The target is a bacterial DUF4926 domain-containing protein.

Target sequence: MIAELDRVIITTDISEYGLEQGDIGTVVLVHQGGKGYEVEFLTLNGETVAIVSLLAAQVRSIGNREIAHARVIN

Starting antibody Fv: VH: EVQLVQSGAEVKKPGESLKISCKGSGYTFTKYFIGWVRQMPGKGLEWMGIINPRLGSTRYSPSFQGQVTISADKSITTAYLQWSSLKASDTAMYYCARYDFGRSFDYWGQGTLVTVSS VL: DIVMTQTPLSSPVTLGQPASISCRSSQSLVNVLGRVGLSWLQQRPGQPPRLLIYDASNRDSGVPDRFSGSGAGTDFTLKISRVEAEDVGVYYCMQSHMFPITFGGGTKVEIK

The site lies mostly on target strands, where hydrophobic V28, L29 and I51 accompany acidic E38 and E40. It extends to E4 in a loop and to E16 and Y17 in a helix.

Numbering is sequential along each chain. Antibody residues are labelled heavy-chain or light-chain; unlabelled residues belong to the target. All structures and outcomes are computed predictions, not measurements.

## Variant 1

Problem: What does heavy-chain F33Y + light-chain F99L do?

Solution: It is predicted to boost binding and becomes the running best. Tyrosine keeps the ring's contacts with E40 and I51, and its hydroxyl adds a hydrogen bond to E40. Leucine still meets I51. The new bond plausibly helps, though neither replacement is tested alone.

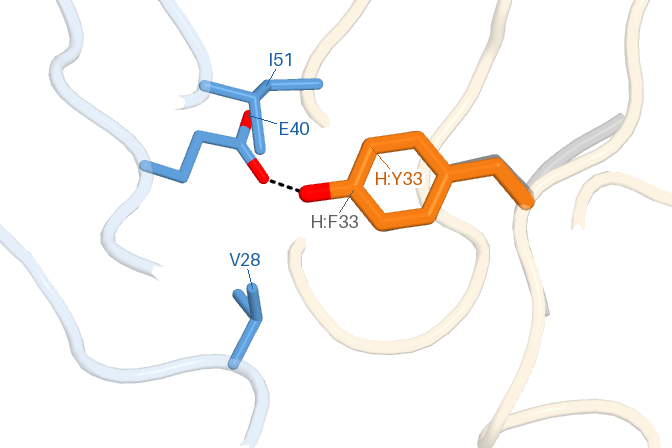
Heavy-chain F33Y beside V28, E40 and I51, with the old side chain gray, the new orange and target residues blue. In every panel, a dashed line is a polar contact in that particular model; the text follows the consensus of the predictions, so the two can differ.

## Variant 2

Problem: How does heavy-chain K31R + light-chain M98Y fare?

Solution: It scores below the running best. Arginine preserves the E4 salt bridge, while tyrosine stays against E16 and Y17 and adds a hydrogen bond to E16. Heavy-chain F101 loses L29, but the contacts do not clearly explain the decline.

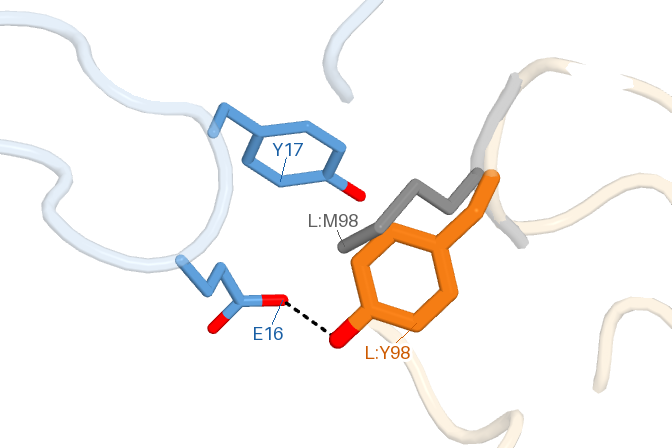
Light-chain M98Y beside E16 and Y17.

## Variant 3

Problem: What follows from heavy-chain F101V + light-chain L99N?

Solution: The predicted effect is strongly negative. Valine keeps V28, L29 and E38 but no longer reaches I51. Polar asparagine also leaves I51, only grazing T48 and V49. Uncovering this hydrophobic residue from both chains may outweigh new salt bridges elsewhere.

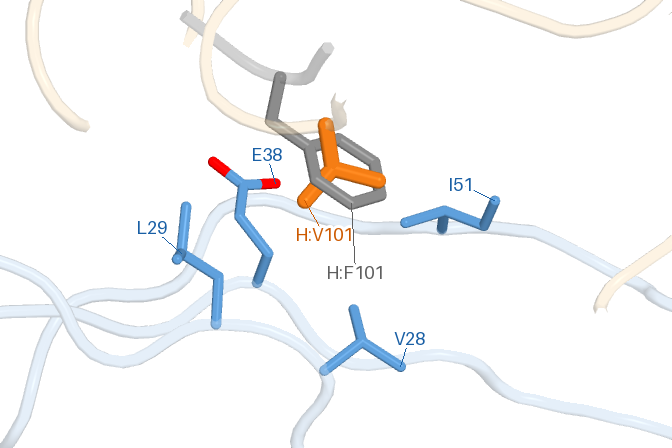
Heavy-chain F101V with V28, L29, E38 and I51.

## Variant 4

Problem: What about light-chain R35N + G37Y?

Solution: The pair is expected to reduce affinity. Neither original residue makes steady contact. Now asparagine brushes H31, and tyrosine hydrogen-bonds to E38 and S53. Other contacts disappear, including heavy-chain R54's salt bridge to E4, suggesting that the added bulk shifts the fit.

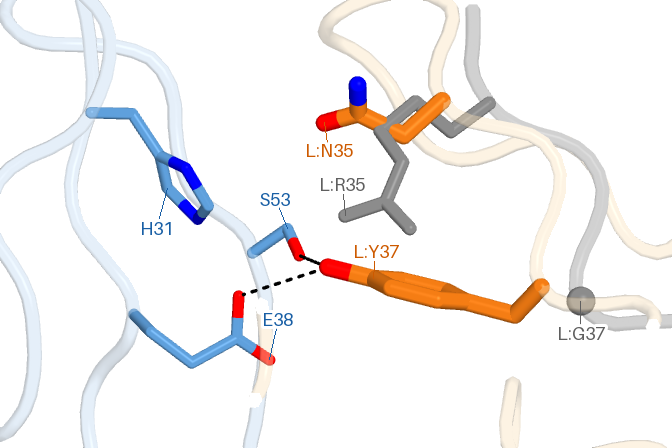
Light-chain R35N + G37Y near H31, E38 and S53.

## Variant 5

Problem: How does heavy-chain Y33E + light-chain L33I compare?

Solution: It scores far below the running best, and its placement is too uncertain to assign contacts. Glutamate may be repelled by E40, the tyrosine's former partner. Isoleucine changes the branching of a side chain that lay against H31 and S53.

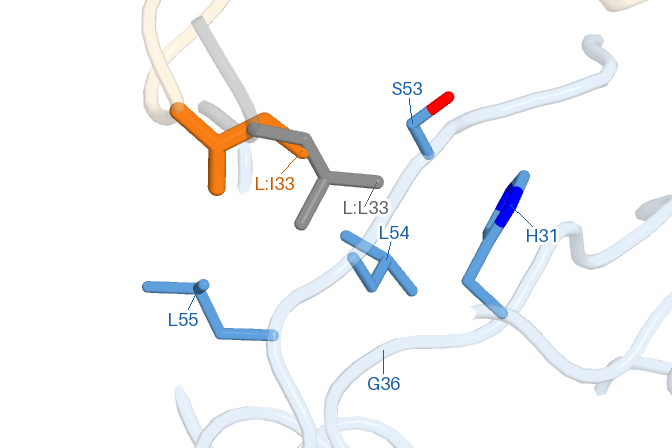
Light-chain L33I overlaid on the earlier pose, near H31, S53 and L55.

## Variant 6

Problem: What happens with heavy-chain R54L + light-chain H97F?

Solution: This variant is predicted to bind more weakly. Leucine retains L5 but cannot form the E4 salt bridge. Phenylalanine rests against E16 and Y17 without histidine's hydrogen bond to E16. Both glutamates lose a polar partner, a likely cost.

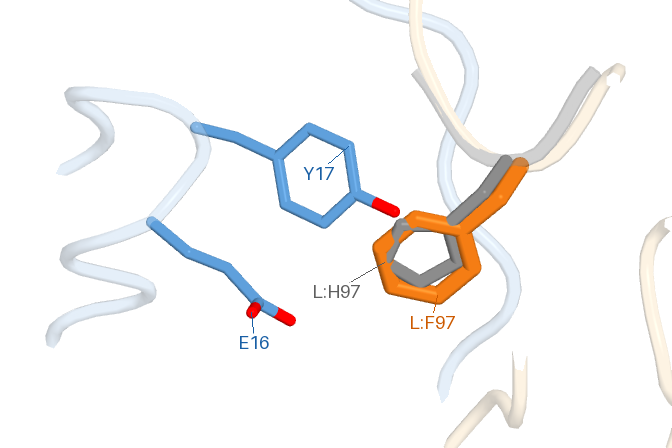
Light-chain H97F beside E16 and Y17.

## Variant 7

Problem: And heavy-chain R54E + light-chain H97R?

Solution: Predicted binding is essentially unchanged, so the running best stays. Glutamate keeps L5 but gives up the E4 salt bridge, while arginine gains one with E16 and a hydrogen bond to Y17. The loss and gain may cancel.

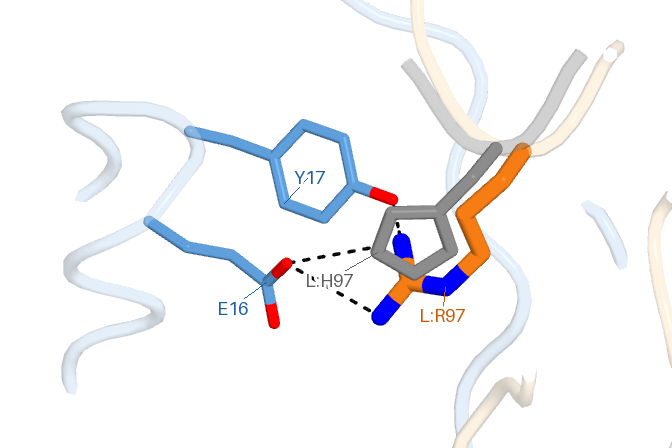
Light-chain H97R beside E16 and Y17.

## Variant 8

Problem: What does heavy-chain R59F + light-chain V32S do?

Solution: It is predicted to diminish binding. Phenylalanine still touches T48 but cannot reproduce arginine's hydrogen bonds to the T48 and V49 backbone. Serine offers only glancing contact where valine nestled against L54 and L55. Either loss could matter.

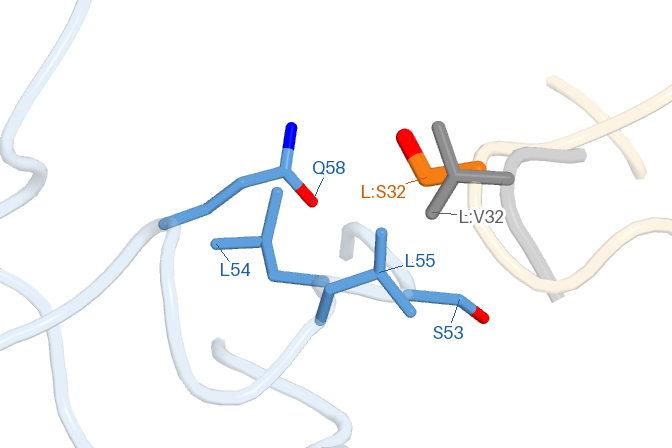
Light-chain V32S with S53, L54, L55 and Q58.

## Variant 9

Problem: Where does heavy-chain T58R + light-chain L99P land?

Solution: It scores far below the running best. Heavy-chain position 58 keeps its backbone pairing with T48 but loses G46, and proline gives up I51. Light-chain H97 also loses its E16 hydrogen bond, perhaps because proline reshapes their shared loop.

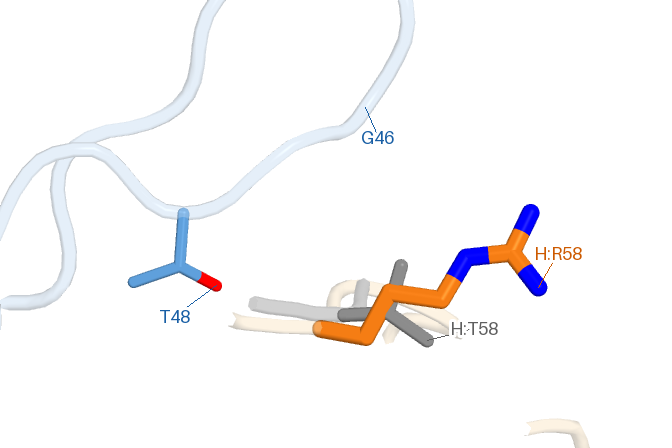
Heavy-chain T58R beside G46 and T48.

## Variant 10

Problem: How does light-chain H97F + M98Q fare?

Solution: It is expected to reduce affinity sharply. Histidine's hydrogen bonds and methionine's packing at E16 and Y17 give way to faint contact with Y17. The loop appears to lose its hold on the helix.

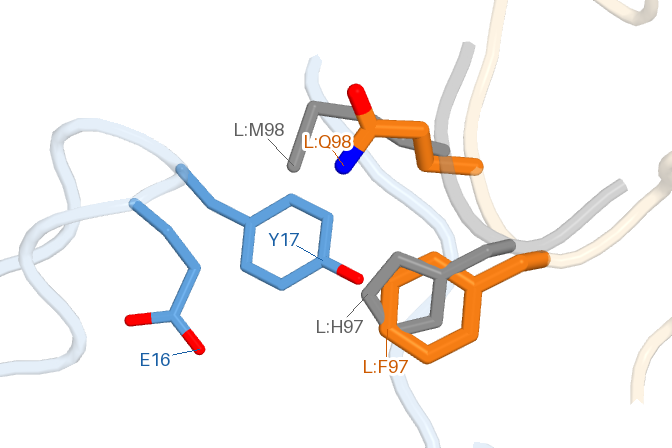
Light-chain H97F + M98Q beside E16 and Y17.

## Variant 11

Problem: What follows from heavy-chain R59Y + light-chain N31M?

Solution: The predicted effect is negative. Tyrosine, like phenylalanine earlier, touches T48 without arginine's bonds to the target backbone. Methionine forfeits asparagine's hydrogen bond to S53. Packing seems a poor substitute for these polar contacts.

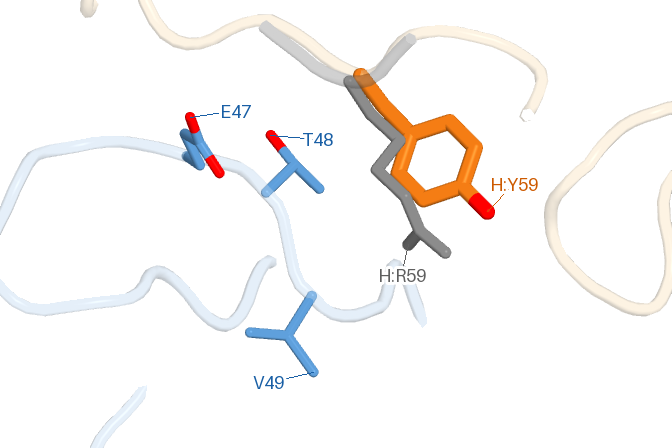
Heavy-chain R59Y with E47, T48 and V49.

## Variant 12

Problem: What about light-chain M98F + L99Y?

Solution: It is predicted to bind much more weakly, and no reliable bound arrangement emerges. Rigid rings replace flexible side chains that met E16, Y17 and I51. Crowding is possible but unproven, since the starting design accommodates light-chain F99.

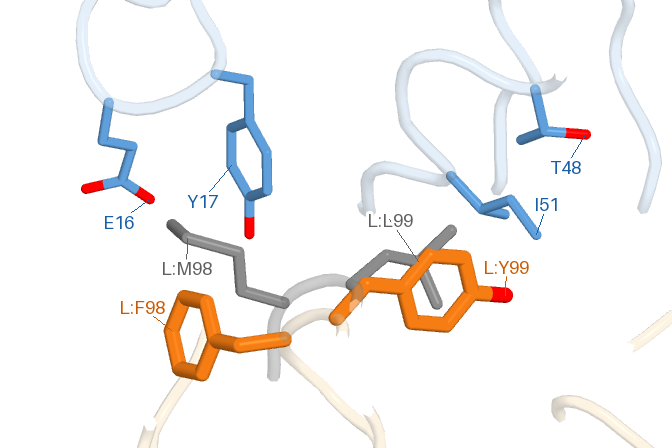
Light-chain M98F + L99Y with E16, Y17, T48 and I51.

## Variant 13

Problem: What happens with heavy-chain F101L + G102I?

Solution: The pair is expected to enhance affinity and joins the running best. Leucine keeps V28, L29 and E38 while releasing I51. Isoleucine reaches L29, where glycine made no steady contact. Extra hydrophobic coverage of L29 may explain the gain, though the replacements' contributions cannot be separated.

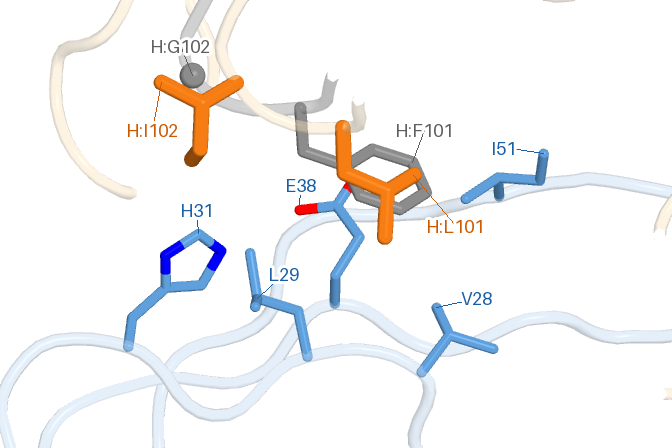
Heavy-chain F101L + G102I with V28, L29, E38 and I51.

## Variant 14

Problem: How does heavy-chain Y33I + light-chain M98F compare?

Solution: It scores below the new running best. Isoleucine loses tyrosine's hydrogen bond and packing at E40 and only skims I51. Phenylalanine retains methionine's partners, E16 and Y17, making the heavy-chain replacement the likelier cause.

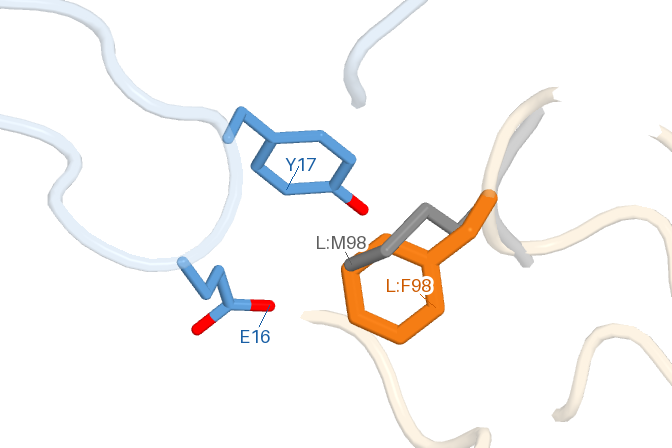
Light-chain M98F beside E16 and Y17.

## Variant 15

Problem: What does heavy-chain L55D + light-chain L99V do?

Solution: It is predicted to diminish binding greatly, with no dependable model of the complex. Heavy-chain L55 lay against T26 and E40, where aspartate could bring charge repulsion. Light-chain L99 was by now only grazing the target, so valine's role is unclear.

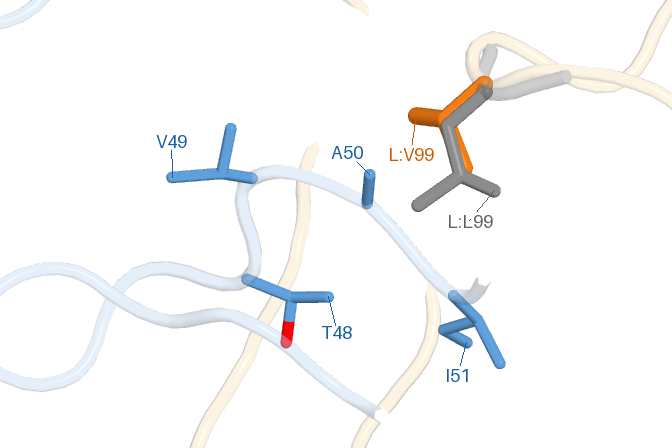
Light-chain L99V overlaid on the earlier pose, near T48, V49, A50 and I51.

## Variant 16

Problem: Where does heavy-chain R54K + L101F land?

Solution: The predicted effect is negative. Lysine keeps L5 but misses the E4 salt bridge despite its positive charge. Phenylalanine regains I51, apparently too little to offset this and other lost contacts, including heavy-chain S57's hydrogen bond to T48.

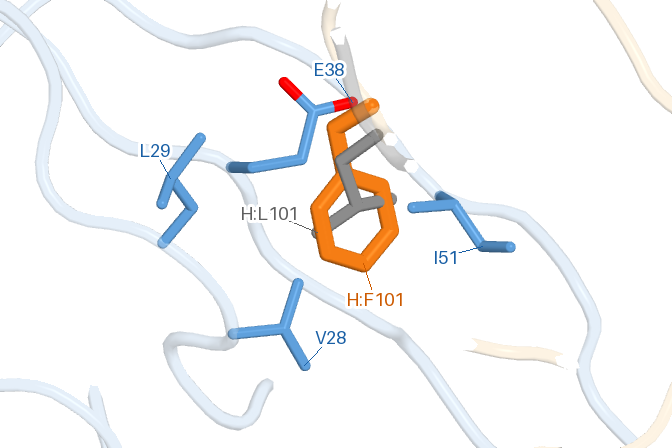
Heavy-chain L101F with V28, L29, E38 and I51.

## What the predictions favor

The overall best is variant 13, carrying heavy-chain F33Y + F101L + G102I and light-chain F99L. It scores far above the start, with a confidently modelled interface.

Final design: VH: EVQLVQSGAEVKKPGESLKISCKGSGYTFTKYYIGWVRQMPGKGLEWMGIINPRLGSTRYSPSFQGQVTISADKSITTAYLQWSSLKASDTAMYYCARYDLIRSFDYWGQGTLVTVSS VL: DIVMTQTPLSSPVTLGQPASISCRSSQSLVNVLGRVGLSWLQQRPGQPPRLLIYDASNRDSGVPDRFSGSGAGTDFTLKISRVEAEDVGVYYCMQSHMLPITFGGGTKVEIK

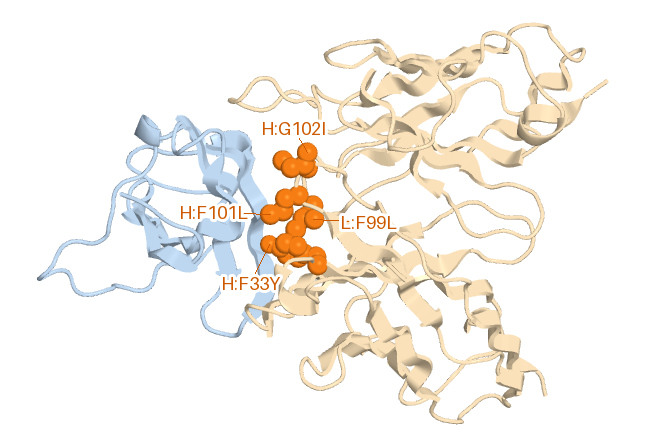
The final complex, with the target pale blue, the antibody pale orange and replaced side chains as orange spheres.

Around E40, the predictions favor hydrogen-bond donors: heavy-chain Y33, whose ring also covers I51, and heavy-chain N52 and S57. They favor aliphatic side chains at heavy-chain 101 and 102 over the V28 and L29 patch, at heavy-chain 55 against T26, and at light-chain 32 and 33 near L54 and L55.

Elsewhere, heavy-chain T58 pairs backbones with G46 and T48, while arginines at heavy-chain 54 and 59 engage E4 and the target backbone, respectively. Light-chain N31 bonds to S53. The helix at E16 and Y17 suits a donor at light-chain 97 and flexible methionine at light-chain 98.

Because replacements come in pairs, single-position lessons remain inferences. The predictions generally disfavor acidic side chains near E40, rings that displace hydrogen bonds, and asparagine or proline at light-chain 99.